The surface covered by this nanobody lies on a bacterial ASCH domain-containing protein. It takes in a helix bearing both acidic and basic side chains, the loop leading into it, the adjoining strands, and a further stretch of loop and helix with several nonpolar and aromatic residues. Every structure and every effect on binding described here is computed rather than measured.

The target sequence is: MKKIVVRFRAINKDTFRAIHDGVKTVETRAATSKYKSILAGDILVFVCGADRFERMIECVQYFADIPAMLAVISIERIMPGLKTLAEAEKVYHSFPGYKEKIKQFGIVAFELASI

The starting nanobody is: QVQLQESGGGLVQAGGSLRLSCAASERSISYFTVGWFRQGPGKEREFAAAIGGTDRSTYYADSVKGRFTISRDNDKNTVYLQMNSLKPDDTAVYYCAAGIGGPDSDLFDSKNYLYWGQGTQVTVSS

Predicted complex (target, then binder):
Amino acid sequence: MKKIVVRFRAINKDTFRAIHDGVKTVETRAATSKYKSILAGDILVFVCGADRFERMIECVQYFADIPAMLAVISIERIMPGLKTLAEAEKVYHSFPGYKEKIKQFGIVAFELASI
Amino acid sequence: QVQLQESGGGLVQAGGSLRLSCAASERSISYFTVGWFRQGPGKEREFAAAIGGTDRSTYYADSVKGRFTISRDNDKNTVYLQMNSLKPDDTAVYYCAAGIGGPDSDLFDSKNYLYWGQGTQVTVSS
Repeated sequence: MKKIVVRFRAINKDTFRAIHDGVKTVETRAATSKYKSILAGDILVFVCGADRFERMIECVQYFADIPAMLAVISIERIMPGLKTLAEAEKVYHSFPGYKEKIKQFGIVAFELASI
Repeated sequence: QVQLQESGGGLVQAGGSLRLSCAASERSISYFTVGWFRQGPGKEREFAAAIGGTDRSTYYADSVKGRFTISRDNDKNTVYLQMNSLKPDDTAVYYCAAGIGGPDSDLFDSKNYLYWGQGTQVTVSS
């Protein structure tokens, strides 16, 4: 069992709070080598400023791209409030370097359990 | 699609106040972070204030902190910017924007917002 820290910039506290409240139940990353050692049963430690909480990873899934992921996982579990593939692609591509990283490595989804 | 429309701009004397509104249509913005950006004459667009959707925390640029207050009314699908103690340097076109933060993203940066209004002019005379 490993603990992996996930830090949020202060201005992104809204996303941190959505995970805390159980509205966002899937965390994702471009599937770079940094994330390939993470397994079900590992703990994500979410940190935003002085606030923190933990969630166990219930399931780890890999996808070739965003369309493949959204065929399996509802967008609302990943990005509450979004409705379409086009919107999801806009959001992911707005993250620094993510268009290229997802194209090269795909995407990994961590389904979170309640604690 | 989310459509954003700013209103409430105008001409005001230094020391005065204005309240800007950013009304959203077509969809709820309750899960979006909403930011206000401004672009003064001959300047780059810069961050002024933001408010989270789920968390409702507020964030301010140092240049407006203590004078501006951002708020939201999700029932009216609207975000407000109360601007007090206005200075000539606050003269700008004010834009509202909606976005979602993610890995390594920075919602102080206008590039990370998905939907934008057309802007409303604020002019502060000395």

Residues are numbered sequentially along each chain, not by an antibody scheme, and belong to the nanobody unless marked as the target's. At the outset, CDR1 lies over target P80 to K83, CDR2 meets the helix around target D14, and CDR3 reaches from target I11 across to target F95. Each mutant is compared with its parent, the best design so far.

Following G101→R in CDR3, the complex shows impaired predicted binding. Glycine makes a backbone hydrogen bond to target T15, and arginine keeps it without adding a contact of its own. Elsewhere CDR2 gains some packing, but F47, Y59 and P103 each lose a contact, suggesting that the long side chain shifts the interface without paying for the disturbance.

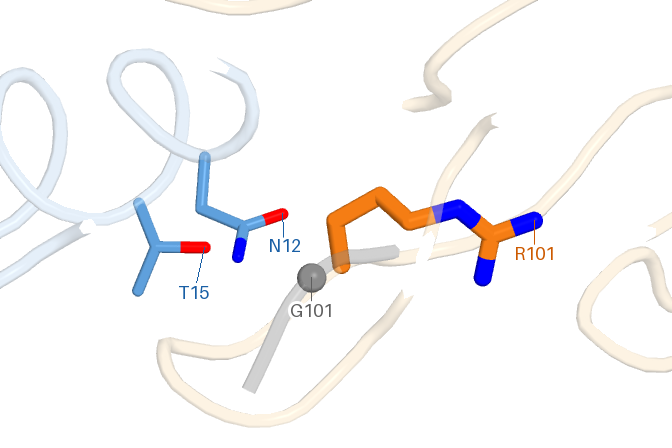
G101→R near target N12 and T15, with the old side chain in gray, the new one in orange and target residues in blue. Dashes in these pictures mark polar contacts in a single prediction; the text follows the consensus of the predictions, so the two can differ.

The predicted effect of S57→T in CDR2 is neutral, and the parent is retained. Serine only grazes target K13, as does threonine, so the added methyl group finds nothing new to rest against. D104 loses contact with target P96 at no evident cost.

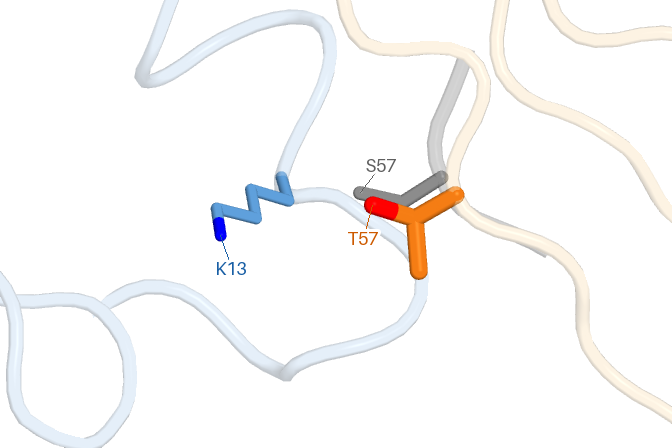
S57→T beside target K13.

What Y59→I in CDR2 does to predicted binding is reduce it sharply. The tyrosine lies against target A10 and I11 and hydrogen-bonds to the backbone of the former. Isoleucine is shorter and has no hydroxyl, so it probably cannot fill this double role. The mutant cannot be placed reliably on the target, which leaves its contacts unknown.

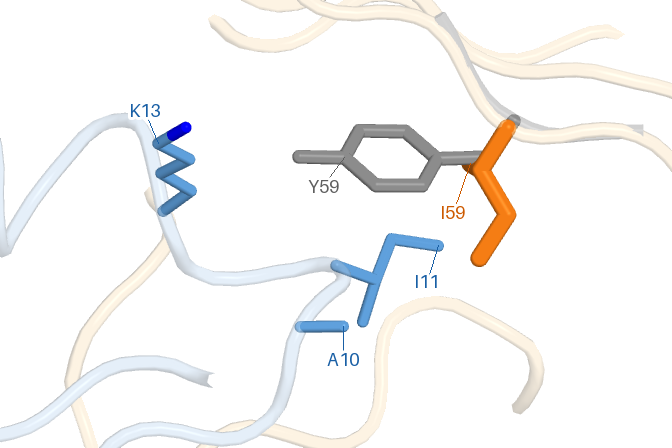
Y59→I, superimposed on the parent's pose, with target A10, I11 and K13.

Following L107→W in CDR3, modelled binding is weaker. Leucine shares target I11 with F47, Y59 and F108, forming a hydrophobic cluster. Tryptophan still touches that residue and adds a hydrogen bond to its backbone, but F47 drops out of the cluster and S105 loses its backbone bond to target R9. The large ring may crowd its neighbors.

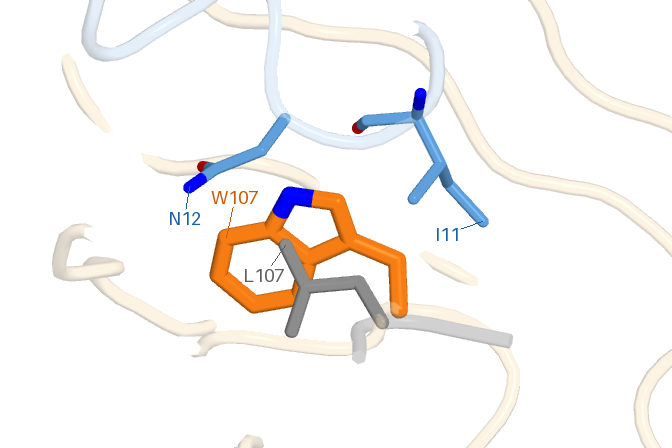
L107→W beside target I11 and N12.

The effect of S57→R in CDR2 together with S105→T in CDR3 is predicted to be detrimental. Arginine now presses against target K13, bringing two positive charges close. Threonine preserves the backbone hydrogen bonds from position 105 to target R9 and N12, but loses serine's side-chain bond to target N12 and its contact with target F95. Either mutation could be responsible.

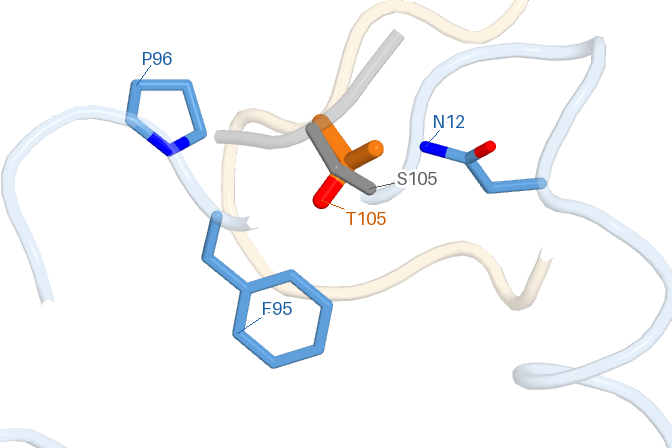
S105→T among target N12, F95 and P96.

Relative to the parent, L107→F reduces predicted binding. Phenylalanine meets target I11 as leucine does, and N112 gains a hydrogen bond to target S94, yet F47 again loses its hold on target I11. Both aromatic replacements share this loss, which suggests that the cluster accommodates leucine more readily than a ring.

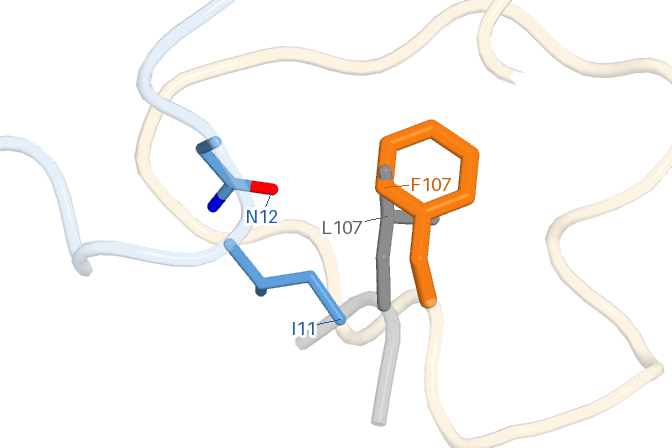
L107→F beside target I11 and N12.

Following D55→W in CDR2, computed binding is essentially unchanged, and the mutation is not kept. Aspartate lies against target K13 and R17, with a backbone hydrogen bond to target D14. Tryptophan instead extends along the helix over target D14, R17, A18 and D21, hydrogen-bonding to the last. The broader coverage may simply offset the loss of the backbone bond and the lysine contact.

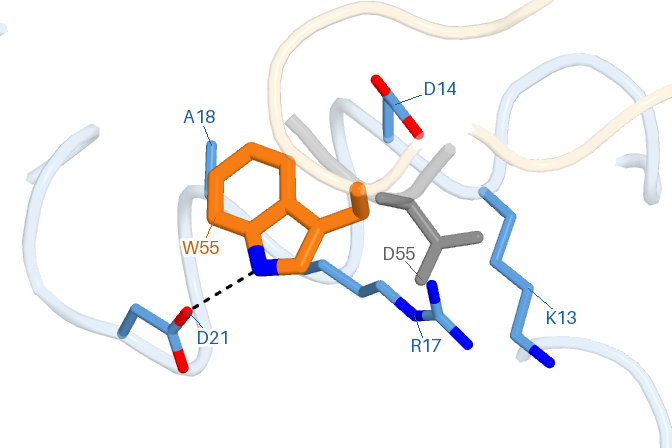
D55→W with target K13, D14, R17, A18 and D21.

The combined effect of Y31→I in CDR1 and L107→F on predicted binding is unfavorable. Tyrosine spans target V23, P80 and G81, whereas isoleucine reaches only the glycine, and neighboring F32 loses target L82. F107 touches target I11 while F47 again lets go. Since L107→F is harmful alone, the share due to Y31→I cannot be judged.

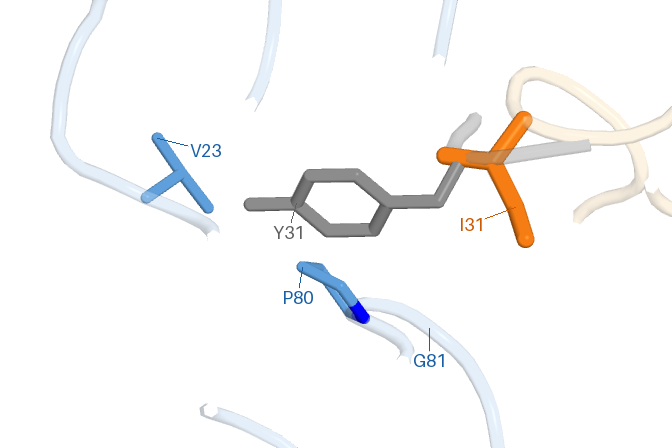
Y31→I against target V23, P80 and G81.

What S105→R does to modelled binding is weaken it. Arginine reaches target V91 and S94, hydrogen-bonding to both, and still touches target F95. However, it gives up serine's backbone bond to target R9 and side-chain bond to target N12, while P103 changes partners. Threonine also loses that side-chain bond, so a small hydroxyl-bearing residue with no branch may fit here best.

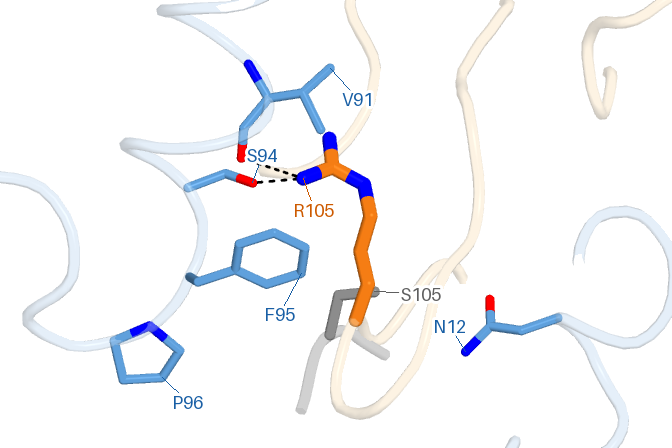
S105→R with target N12, V91, S94, F95 and P96.

Following D55→T, the complex shows improved predicted binding, and this mutant becomes the parent. Threonine retains the contacts with target K13 and R17 and the backbone bond to target D14, and adds both packing and a side-chain hydrogen bond to that aspartate. T54 also gains a bond to it, G102 gains a backbone bond to target N12, and P103 trades target F95 and Y98 for target V6. A hydroxyl donor plausibly suits the target's carboxylate better than a second negative charge does. Tryptophan removes the charge too, without benefit, so preserving the original contacts probably matters as well.

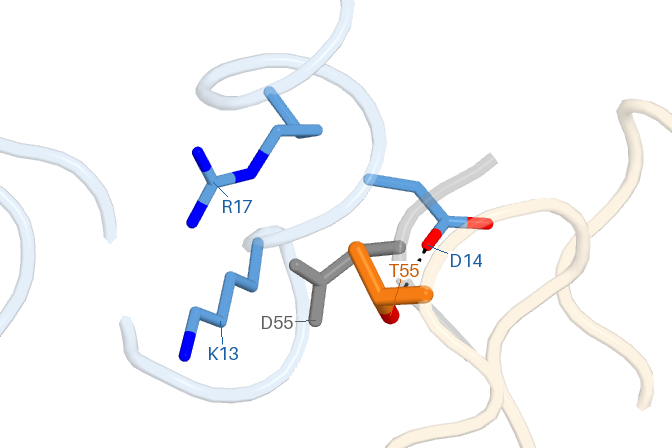
D55→T beside target K13, D14 and R17.

The predicted effect of Y31→G is detrimental. In this parent the tyrosine rests on target P80 and G81, and glycine abandons both, leaving only a faint contact with target D14. A new salt bridge between D106 and target R9 does not compensate. Aromatic rings often stack well against proline, and this single mutation suggests that the ring makes a real contribution.

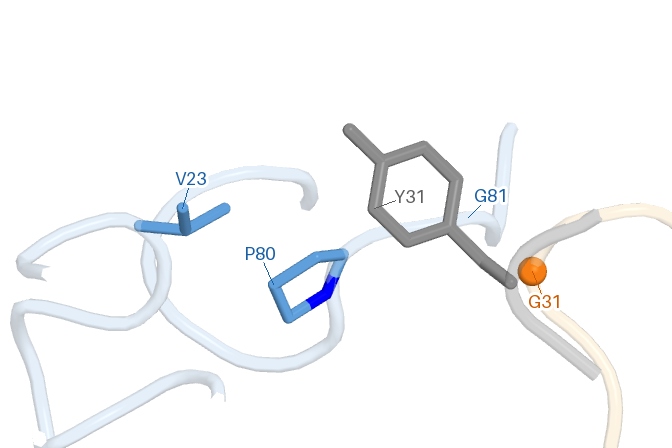
Y31→G with target V23, P80 and G81.

G102→D in CDR3 does essentially nothing to predicted binding, so glycine stays. Aspartate keeps the backbone hydrogen bond to target N12 and adds contact with target F95. There appears to be room for a side chain, although the cost of drawing a carboxylate out of water may cancel the extra packing.

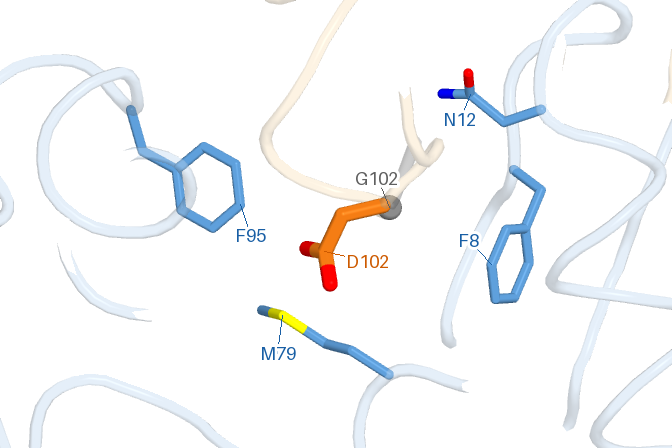
G102→D among target F8, N12, M79 and F95.

Following R27→N in CDR1 and G52→Y in CDR2, predicted binding is severely impaired, and no dependable binding geometry emerges. R27 forms a salt bridge with target E87, lies along target K83 and hydrogen-bonds to the backbone of target G81. Short, neutral asparagine is unlikely to do all of this. G52 scarcely reaches target D14, but a tyrosine there could distort the loop. The two effects cannot be separated.

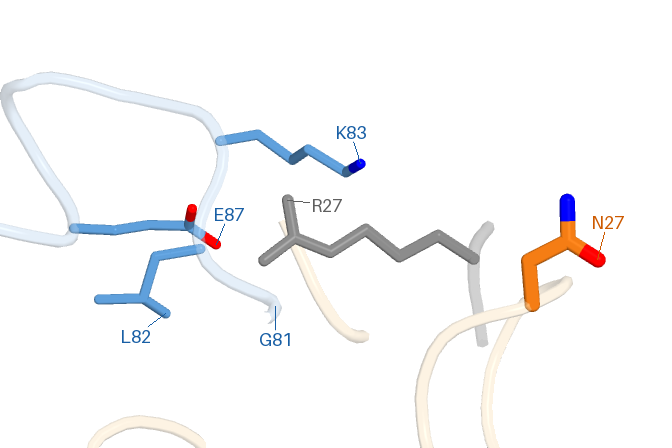
R27→N, superimposed on the parent's pose, with target G81, L82, K83 and E87.

The effect of Y113→R in CDR3 on computed binding is neutral, and the parent stands. Both side chains sit at the fringe of the interface, only brushing target I11 and K90. The salt bridge between D106 and target R9 reappears, again without a net gain.

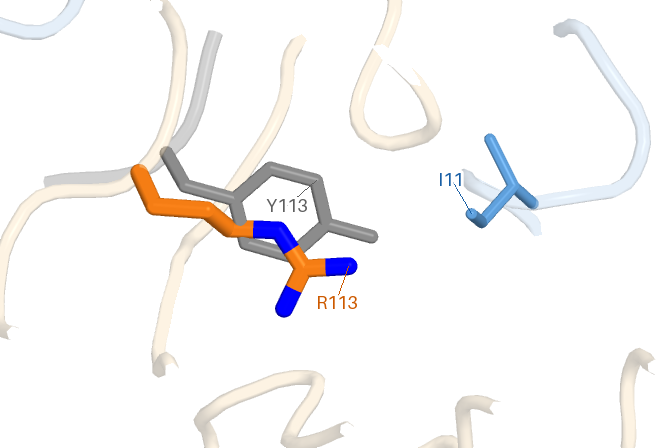
Y113→R near target I11.

What T54→I in CDR2 does to predicted binding is improve it, and the mutation is carried forward alongside D55→T. Isoleucine keeps the backbone bond to target D14 and exchanges threonine's side-chain hydrogen bond for packing against target D14, R17 and A18. Even a charged helix offers nonpolar surface, here an alanine methyl group and the carbon stems of its neighbors. Covering this patch seems to be worth more than the lost bond.

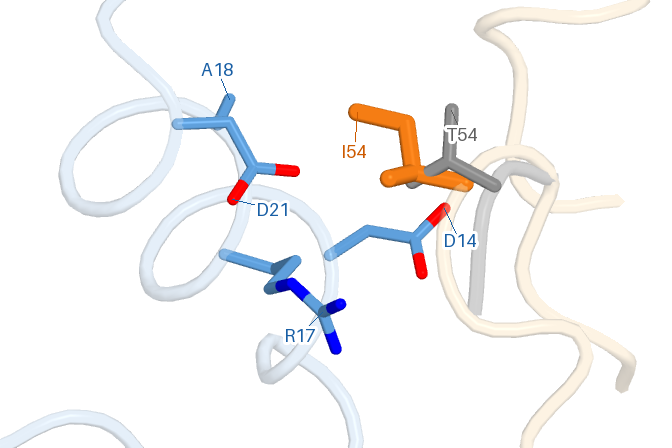
T54→I with target D14, R17, A18 and D21.

Following F32→T in CDR1, modelled binding falls steeply. Phenylalanine makes a hydrophobic contact with target L82, which the small, polar threonine probably cannot reproduce. The mutant's position on the target is too uncertain to assign contacts. So large a loss hints that the ring also supports the shape of the binding loops.

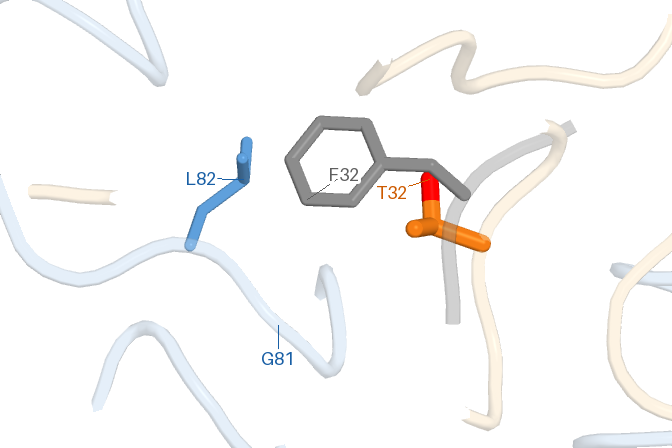
F32→T beside target G81 and L82.

The effect of G53→A with T55→E, both in CDR2, is predicted to be strongly detrimental. Both positions keep their backbone bonds to target D14. Glutamate gains a salt bridge with target R17, but loses threonine's packing and side-chain bond to target D14 and returns a negative charge to its vicinity. Alanine may also strain a turn that favors glycine. Neither mutation is tested alone, and the modest contact changes do not fully explain the size of the loss.

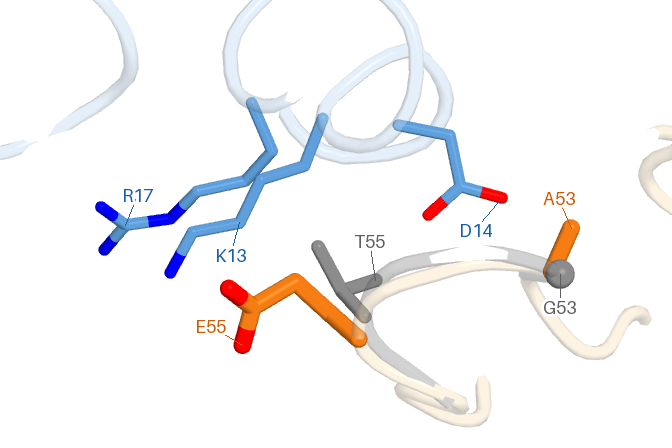
G53→A and T55→E with target K13, D14 and R17.

Together, G102→H and N112→A in CDR3 improve predicted binding, and both are kept. In this parent G102 only skims target F95, whereas histidine packs against it and makes a backbone hydrogen bond to target N12. Position 112 stays peripheral, near target S94. Elsewhere, F32 gains contact with target G81 and S105 recovers its backbone bond to target R9. Aspartate at 102 makes the same contacts without benefit, so a largely neutral ring may be the better partner for phenylalanine, but the gain can be credited only to the pair.

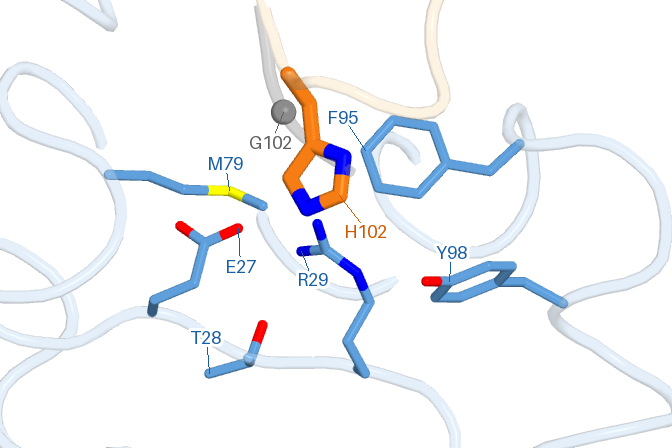
G102→H among target E27, T28, R29, M79, F95 and Y98.

The best design thus carries T54→I, D55→T, G102→H and N112→A. It is predicted to bind far better than the starting nanobody, and its interface is modelled with confidence.

Its sequence is: QVQLQESGGGLVQAGGSLRLSCAASERSISYFTVGWFRQGPGKEREFAAAIGGITRSTYYADSVKGRFTISRDNDKNTVYLQMNSLKPDDTAVYYCAAGIGHPDSDLFDSKAYLYWGQGTQVTVSS

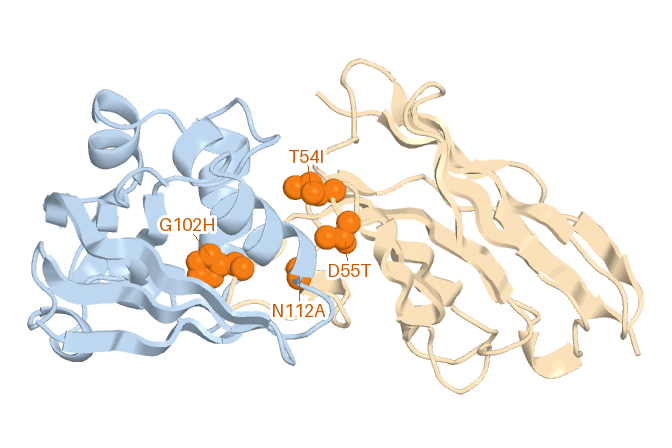
The final complex, with the target in pale blue, the nanobody in pale orange and the mutated side chains as orange spheres.

Against this target, the predictions favor a CDR2 that holds target D14 through the backbone of positions 53 to 55, with a branched hydrophobic residue at 54 and a small, neutral hydrogen-bond donor at 55. Around target I11 they favor the cluster of F47, Y59, L107 and F108, with tyrosine preserved at 59 and no aromatic ring at 107. Over target P80 to L82 they favor aromatic residues at 31 and 32, probably helped by R27 bridging to target E87. Between target N12 and F95, the preferred arrangement is serine at 105 and histidine at 102, the latter accompanied by alanine at 112. The changes to avoid are trimming the aromatic residues at 31, 32 and 59, putting arginine at 101 or 105 and, on the less certain evidence of double mutants, placing like charges beside target K13 or D14.